# Mutating an antibody against a barrier-to-autointegration factor-like protein

The starting design is an antibody Fv whose loops sit against a mostly helical, highly charged patch of its target, a barrier-to-autointegration factor-like protein from Protostomia. All structures and outcomes here come from computation, with nothing measured at the bench.

Target: MSTTSQKRRNFVSEPMGNKHVSTLPGIGEALGERLERRGYDKASKLLGEFLVHNKDKTLFTETLQKNCGANRKQASDCYDALKDWSDAFL

Starting design: VH: EVQLVQSGAEVKKPGESLKISCKGSGYAFAELATAWVRQMPGKGLEWMGMIEPGLDYIRYSPSFQGQVTISADKSITTAYLQWSSLKASDTAMYYCARVDTENRRGLDYWGQGTLVTVSS VL: DIVMTQTPLSSPVTLGQPASISCRSSQSVVKHNGENNLSWLQQRPGQPPRLLIYKASNRFSGVPDRFSGSGAGTDFTLKISRVEAEDVGVYYCMQKKQLPYTFGGGTKVEIK

The two are predicted to dock like this:
Amino acid sequence: MSTTSQKRRNFVSEPMGNKHVSTLPGIGEALGERLERRGYDKASKLLGEFLVHNKDKTLFTETLQKNCGANRKQASDCYDALKDWSDAFL
Amino acid sequence: EVQLVQSGAEVKKPGESLKISCKGSGYAFAELATAWVRQMPGKGLEWMGMIEPGLDYIRYSPSFQGQVTISADKSITTAYLQWSSLKASDTAMYYCARVDTENRRGLDYWGQGTLVTVSS
Amino acid sequence: DIVMTQTPLSSPVTLGQPASISCRSSQSVVKHNGENNLSWLQQRPGQPPRLLIYKASNRFSGVPDRFSGSGAGTDFTLKISRVEAEDVGVYYCMQKKQLPYTFGGGTKVEIK
Repeated sequence: MSTTSQKRRNFVSEPMGNKHVSTLPGIGEALGERLERRGYDKASKLLGEFLVHNKDKTLFTETLQKNCGANRKQASDCYDALKDWSDAFL
Repeated sequence: EVQLVQSGAEVKKPGESLKISCKGSGYAFAELATAWVRQMPGKGLEWMGMIEPGLDYIRYSPSFQGQVTISADKSITTAYLQWSSLKASDTAMYYCARVDTENRRGLDYWGQGTLVTVSS
Repeated sequence: DIVMTQTPLSSPVTLGQPASISCRSSQSVVKHNGENNLSWLQQRPGQPPRLLIYKASNRFSGVPDRFSGSGAGTDFTLKISRVEAEDVGVYYCMQKKQLPYTFGGGTKVEIK
């Protein structure tokens, strides 16, 4: 079965801290590098974008696609993990 | 086959403008960055900057910021390096190279180079 | 900027004998995933550079197995187990851990 579920569980189960952006579901090493190049090296910086967009899924996912080239599924997985984390910790 | 083919050698005078090209083929050009690298006569390699066209992403080395312009035309899969006013110290070999983000190979494929000679 | 220092500057070698090239970075080139973002390039006389080794120890496609890379963190080595005539040229290390990307000063391998 997929390790994608495990990545999401691992991310949502604890405080975000200084975790690298590639710990977010949907964000692999290639997307992570592109995000780093734009200053988004930590997951908390993408949480910032999620909050700036008032948790709007369409605005967040479009921003993510523009900044690193995430496809629809990658962007949605990242959004869903941030939403679950936000619901649990904020 | 991944290929980067550069425009031909240039002989110029100080103060002239120049735009050299690097055409990529055999891969999704807009999805990977193209880097420019300078090699002055008898010297080593210097990373000048890069462009990833699909993301409108351009970055210069601080040493080259404001000295050159990097651009691309996705429709013909071509990156460009441009000077508005050449100096004799711009005499060098200029390479383009593909930046492999997917497998993290660094600069995995290189163009053949464009020799630029600037003299009065 | 991460400064990349190569030694020796020149490595004259007898055909069939080993060559060893050192690259030291001023900072760790290890990314969050544990990978060493260190490449080795070869530039034969009159030719463009070509990739030999990436991630410190992975041979690129078409590179003979007499080339090997090792090291981690700040200290890296390229070895040629038995130098052949076609191995003459200048070898560069390069880091891609952070911008600006930087190269070592080069090591010239030549036949004595």

Antibody residues carry H: for the heavy chain or L: for the light chain, and target residues have no prefix. Numbering runs sequentially along each chain and follows no antibody scheme.

The heavy chain mainly meets the target's Arg34, Arg37 and Arg38, while the light chain faces His20, Ser22, Glu29, Glu33 and Glu36. Each mutant is made from, and compared with, the best design so far, called the parent.

## 1. What do H:Glu52 to Arg and L:Tyr101 to Phe do?

The mutant is predicted to bind far worse. In the parent, H:Glu52 in CDR-H2 forms salt bridges with Arg34 and Arg37, while L:Tyr101 in CDR-L3 only grazes Glu33 and Arg37. The mutant has no reliable pose. An arginine facing arginines probably causes repulsion, though either mutation could contribute.

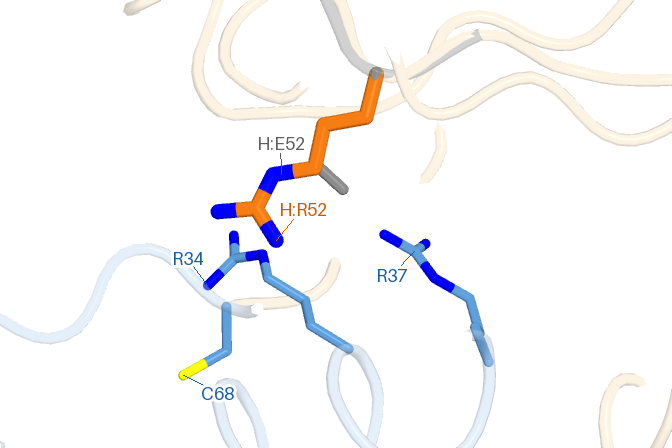
H:Glu52 to Arg is laid onto the parent's pose near Arg34, Arg37 and Cys68, with the old side chain gray, the new one orange and target residues blue. These views use one predicted model apiece and draw its polar contacts as dashes; a bond that most other predictions lack is treated as absent in the text.

## 2. How do H:Tyr57 to Lys and L:His32 to Asn fare?

The modelled interaction gets much weaker. H:Tyr57 in CDR-H2 normally rests against Arg37 and Arg38. L:His32 in CDR-L1 lies against His20 and hydrogen-bonds to it, Ser22 and Glu29. The mutant cannot be placed with confidence. Lysine may repel the arginines, and asparagine may be too short to replace histidine.

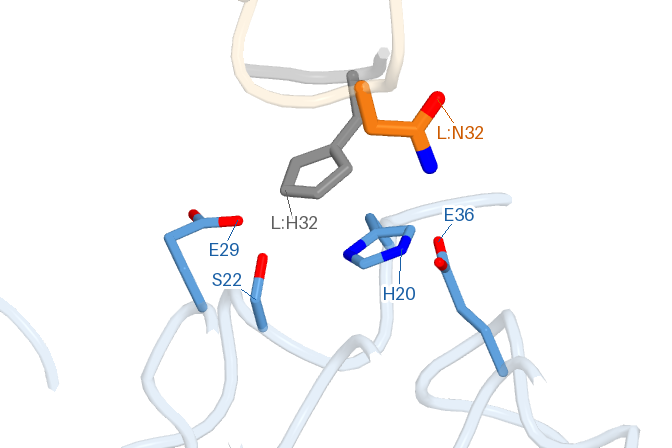
L:His32 to Asn is overlaid on the parent's pose beside His20, Ser22 and Glu29.

## 3. What about L:His32 to Phe alone?

This mutation is predicted to be very damaging, and no dependable pose emerges. Phenylalanine keeps a ring but has no nitrogens to bond with His20, Ser22 or Glu29, which suggests that this site needs histidine's polar character.

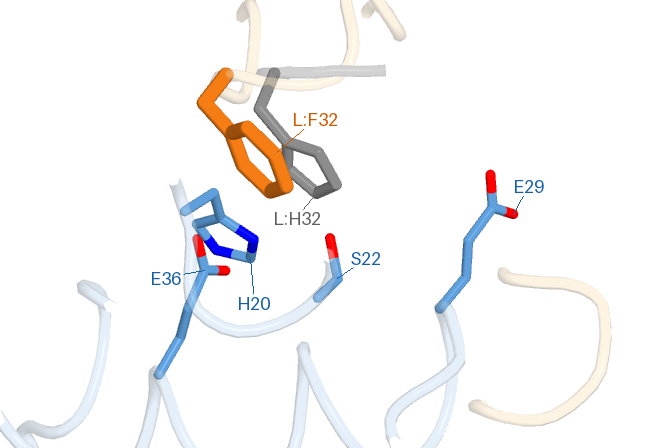
L:His32 to Phe appears with His20, Ser22 and Glu29.

## 4. What follows from H:Tyr57 to Phe and L:Tyr101 to Arg?

The pair underperforms badly in silico, leaving the binding mode uncertain. Phenylalanine retains the ring that lies against Arg37 and Arg38 but drops the hydroxyl, while the new arginine would bring positive charge near Arg37. Their effects cannot be separated.

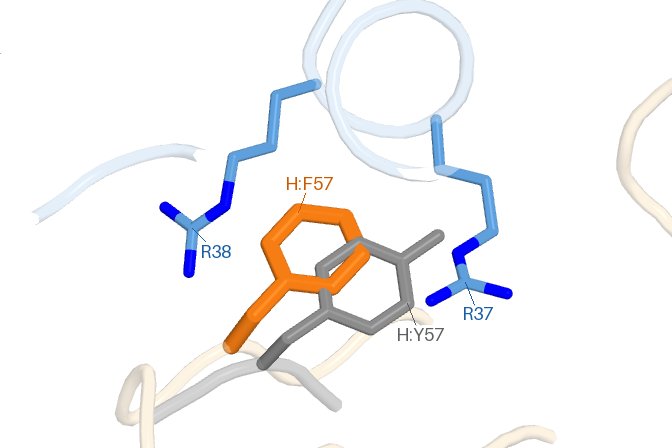
H:Tyr57 to Phe is shown beside Arg37 and Arg38.

## 5. What does L:Tyr101 to Ala do?

It is predicted to weaken binding greatly, with no convincing pose. The tyrosine's faint contacts with Glu33 and Arg37 do not explain so large a loss. Its ring may instead support neighbouring loops where the heavy and light chains meet.

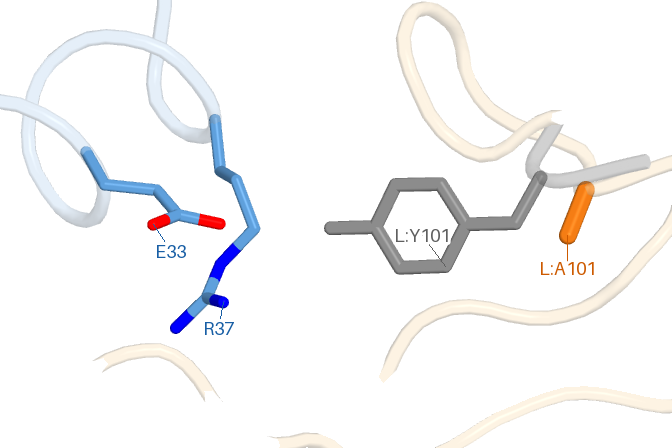
L:Tyr101 to Ala is drawn with Glu33 and Arg37.

## 6. How does H:Glu102 to Gly fare?

Predicted binding is far worse. The parent's glutamate, in CDR-H3, forms a salt bridge with Arg34, and the mutant finds no trustworthy placement. Glycine removes the charge and may also loosen the loop.

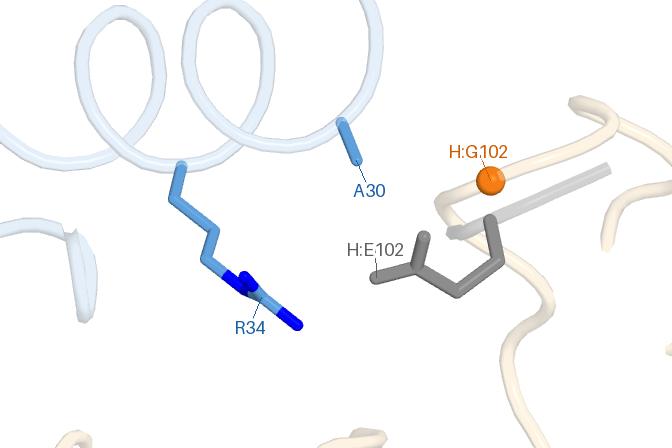
H:Glu102 to Gly appears near Ala30 and Arg34.

## 7. What about H:Leu55 to Ile with L:His32 to Trp?

Together they are predicted to be highly damaging. H:Leu55 in CDR-H2 nestles against Arg34, Asn67 and Cys68, and its backbone hydrogen-bonds to Arg38. The mutant's pose is unresolved. Isoleucine branches closer to the backbone and may fit poorly, while tryptophan may crowd the polar site around His20 and Glu29.

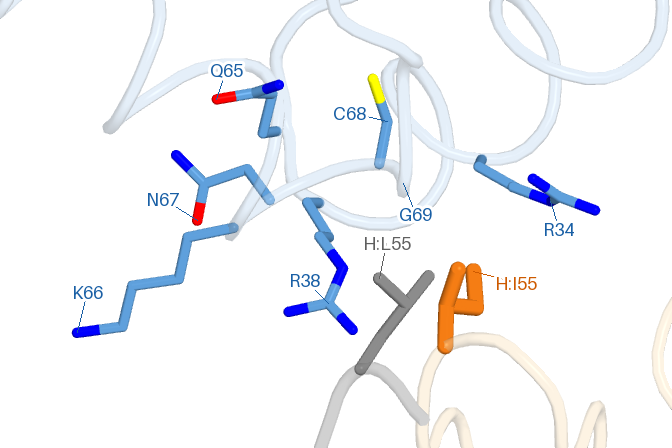
H:Leu55 to Ile is shown with Arg34, Arg38 and the stretch from Gln65 to Gly69.

## 8. What happens with H:Thr101 to Phe?

The modelled interaction becomes much weaker. This small CDR-H3 threonine sits against Glu33, and with phenylalanine no credible pose is found. A bulky ring plausibly disturbs the fit against the helix.

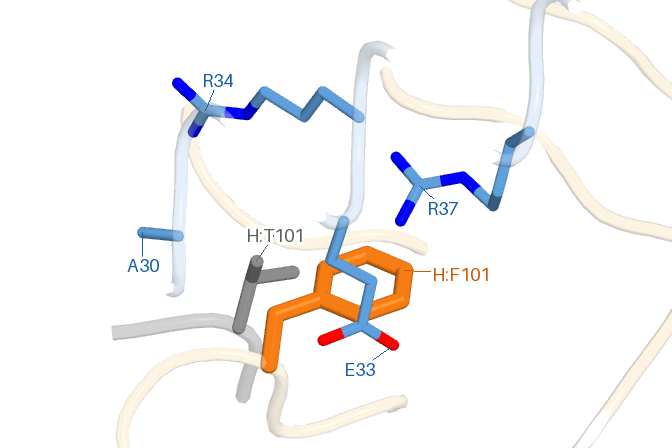
H:Thr101 to Phe is drawn among Ala30, Glu33, Arg34 and Arg37.

## 9. What does H:Glu31 to Lys do?

The mutant is predicted to bind better and becomes the parent. This CDR-H1 position hydrogen-bonds to Arg34 through its backbone, so the bond survives the charge reversal. Elsewhere, H:Leu55 loses contact with Asn67. These contacts do not account for the gain.

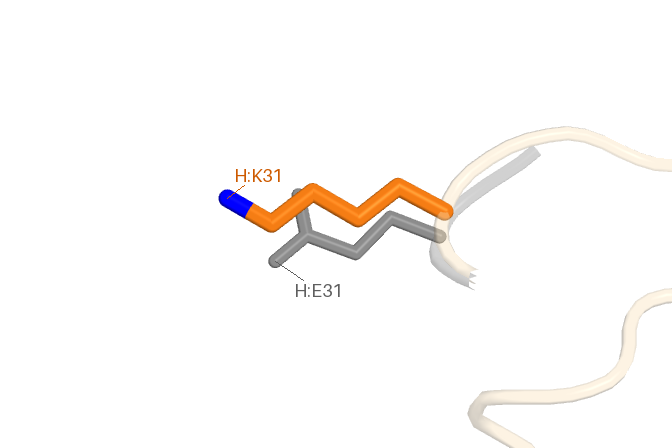
H:Glu31 to Lys is shown with no target residue close enough to draw.

## 10. How does L:Lys96 to Asp fare?

It underperforms heavily in silico. The CDR-L3 lysine forms a salt bridge with Glu33, and the mutant cannot be reliably positioned. Aspartate would set one acid against another, so repulsion is a likely cause.

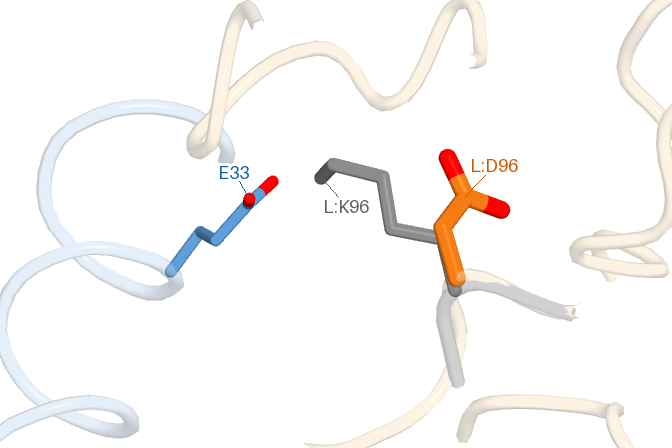
L:Lys96 to Asp is laid onto the parent's pose beside Glu33.

## 11. What follows from H:Thr101 to Met and L:Asn33 to Lys?

The pair is predicted to weaken binding sharply. In this parent, H:Thr101 touches Ala30, Glu33 and Arg34 and hydrogen-bonds to Arg37. L:Asn33 in CDR-L1 lies against Glu29 and hydrogen-bonds to it. No firm pose results. Lysine might seem a good partner for Glu29, but either longer side chain could overfill its site.

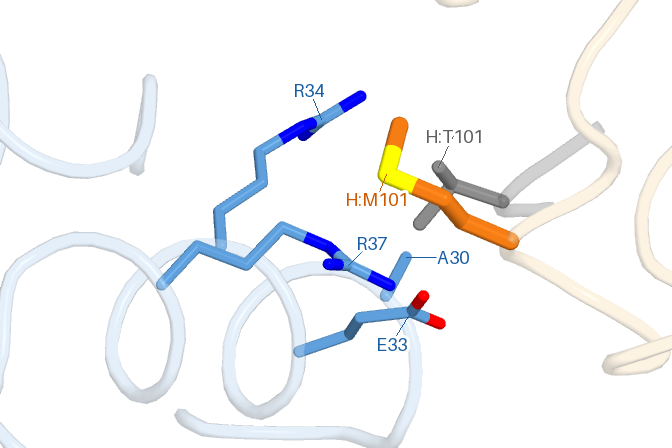
H:Thr101 to Met appears with Ala30, Glu33, Arg34 and Arg37.

## 12. What about L:Asn37 to Arg with L:Leu99 to Gln?

The modelled interaction gets much stronger, and both mutations are carried forward. L:Asn37 in CDR-L1 has no consistent target contact, whereas the longer arginine reaches Glu33 and forms a salt bridge. In CDR-L3, L:Gln99 only brushes the target's Arg37, as the leucine does. H:Glu52 also gains packing against that target arginine, and H:Tyr57 a hydrogen bond to its backbone. The new salt bridge is the likeliest explanation, but neither mutation is tested alone.

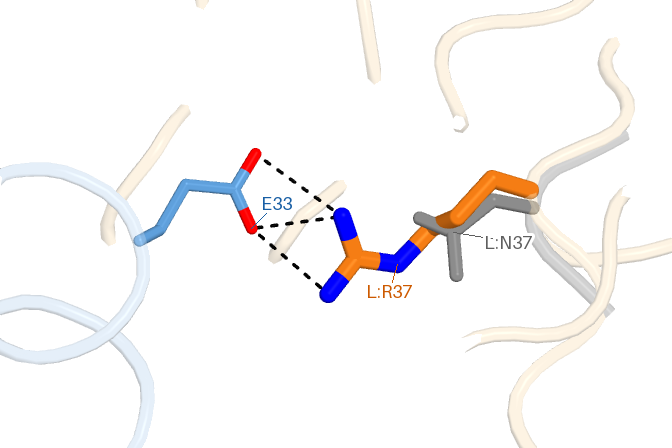
L:Asn37 to Arg is shown with Glu33.

## 13. What do H:Arg104 to Leu and L:Lys96 to Asn do?

They are predicted to be advantageous, making this mutant the parent. In CDR-H3, H:Arg104 leans on Glu29 without a salt bridge, while leucine lies against both Glu29 and Glu33, probably along their nonpolar stems. L:Asn96 gives up the lysine's salt bridge and scarcely reaches Glu33. H:Thr101 trades packing on Glu33 and Arg34 for a hydrogen bond to Arg34, and H:Tyr57 loses its bond to the Arg37 backbone.

A neutral residue at L:96 may be acceptable because it does not repel Glu33, which now has L:Arg37 as a partner. The gain belongs to the two mutations jointly.

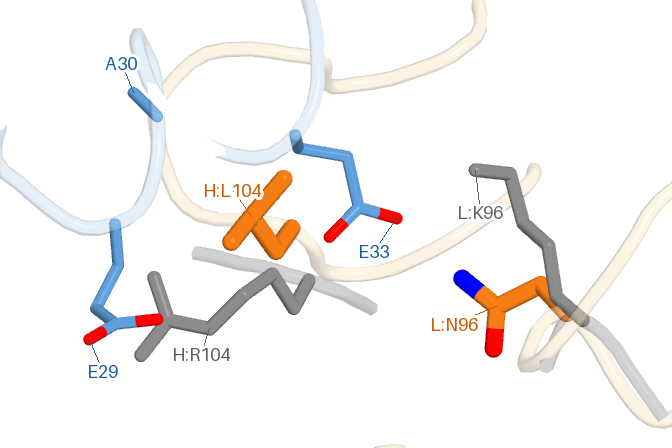
H:Arg104 to Leu and L:Lys96 to Asn are drawn with Glu29, Ala30 and Glu33.

## 14. What happens with H:Glu102 to Asp?

The mutation is predicted to be tolerated, with essentially no change, so the parent stays. The shorter acid keeps the salt bridge with Arg34. Nearby, H:Met50 replaces H:Glu52 in packing against Arg37, and H:Thr101 swaps its hydrogen bond back for packing on Glu33 and Arg34. Set beside the glycine mutant, this suggests that charge matters more here than exact length.

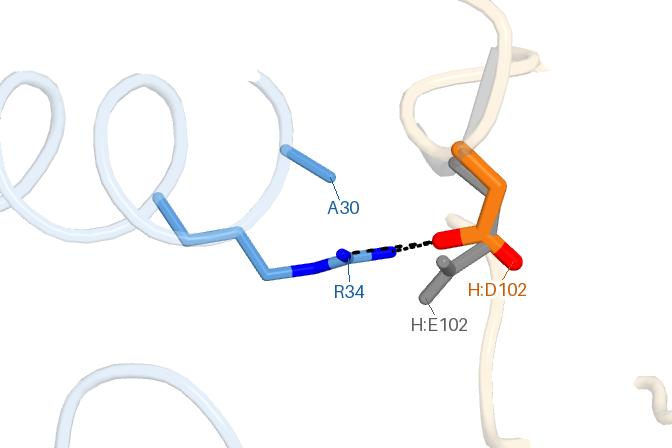
H:Glu102 to Asp appears beside Ala30 and Arg34.

## 15. How does H:Leu104 to His fare?

This mutant is predicted to bind much worse. Histidine keeps contact with Glu33 but loses Glu29, and a regained hydrogen bond from H:Tyr57 to the Arg37 backbone does not compensate. Arginine and leucine both reach Glu29, so their aliphatic carbons may suit this surface better than a rigid polar ring.

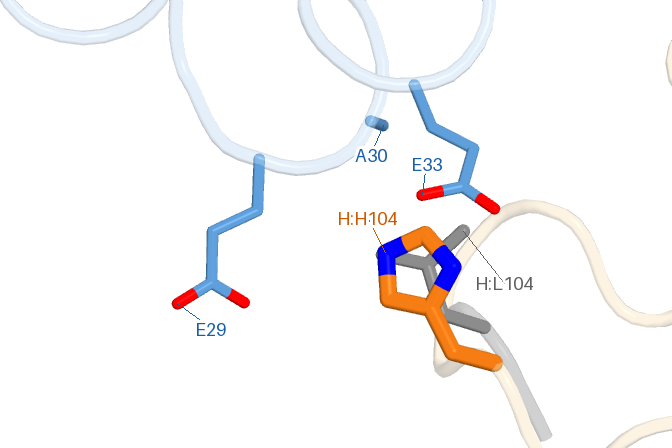
H:Leu104 to His is shown with Glu29, Ala30 and Glu33.

## 16. What follows from H:Tyr57 to Asn and L:Lys31 to Asn?

The combination is predicted to be severely damaging, and its pose is uncertain. It removes both the ring resting on Arg37 and Arg38 and the CDR-L1 charge that forms salt bridges with Glu33 and Glu36. Short, neutral asparagine probably fills neither role, though each mutation's share is unknown.

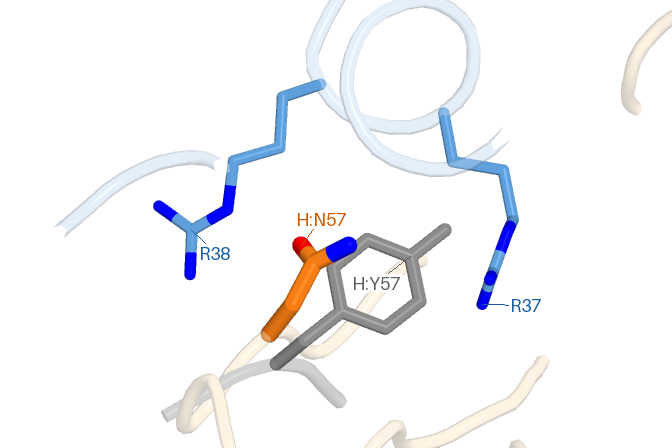
H:Tyr57 to Asn is drawn beside Arg37 and Arg38.

## 17. What about H:Tyr57 to Gln with H:Thr101 to Tyr?

The mutant underperforms the parent by a wide margin in silico. H:Gln57 still lies against Arg38 but hydrogen-bonds to Arg37 instead of packing on it. H:Tyr101 gives up threonine's bond to Arg34, presses on Glu33 and Arg37, and hydrogen-bonds to the latter.

Elsewhere, H:Met50 and H:Arg59 gain contacts with Arg37, and L:His32 bonds to Ser22. However, H:Glu102 loses its salt bridge with Arg34, L:Asn33 its hydrogen bond to Glu29, and H:Glu52 its packing on Arg37. The new contacts seem to displace more valuable ones.

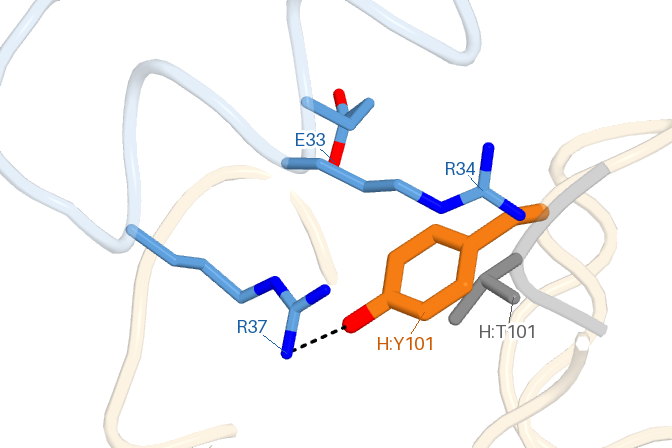
H:Thr101 to Tyr appears with Glu33, Arg34 and Arg37.

## The resulting design

Mutant 13 is the best overall and is predicted to bind far better than the starting design. It carries H:Glu31 to Lys, H:Arg104 to Leu, L:Asn37 to Arg, L:Lys96 to Asn and L:Leu99 to Gln, and its interface is modelled with confidence.

Final sequence: VH: EVQLVQSGAEVKKPGESLKISCKGSGYAFAKLATAWVRQMPGKGLEWMGMIEPGLDYIRYSPSFQGQVTISADKSITTAYLQWSSLKASDTAMYYCARVDTENLRGLDYWGQGTLVTVSS VL: DIVMTQTPLSSPVTLGQPASISCRSSQSVVKHNGENRLSWLQQRPGQPPRLLIYKASNRFSGVPDRFSGSGAGTDFTLKISRVEAEDVGVYYCMQNKQQPYTFGGGTKVEIK

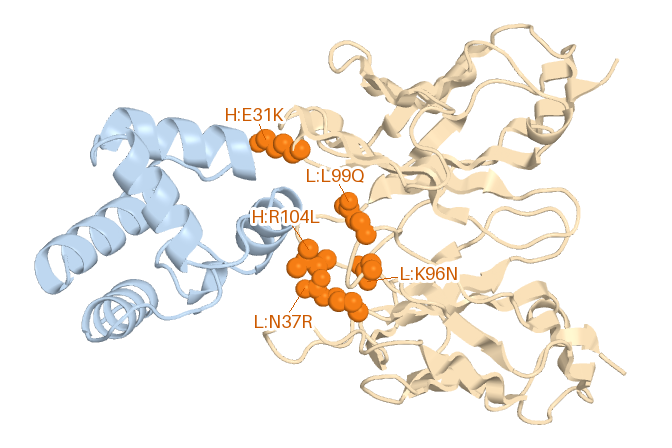
The whole complex shows the target in pale blue and the antibody in pale orange, with side chains that differ from the start as orange spheres.

## What this target wants from a binder

On the target's basic side, the predictions favor acids: glutamate at H:52 for Arg34 and Arg37, and glutamate or aspartate at H:102 for Arg34. H:Leu55 and H:Tyr57 supply packing around the arginines. The evidence for H:52, H:55 and H:57 comes only from contacts and paired mutations.

On the acidic side, they favor long cations, with L:Lys31 reaching Glu33 and Glu36 and L:Arg37 reaching Glu33. L:His32 and L:Asn33 provide hydrogen bonds to Glu29, and leucine at H:104 covers both Glu29 and Glu33. A small threonine is preferred at H:101, as are lysine at H:31 and tyrosine at L:101, although contacts do not explain these last two.

The predictions argue against placing like charges face to face, adding bulk at H:101, removing the acid at H:102, putting histidine at H:104, or replacing L:His32 or L:Tyr101.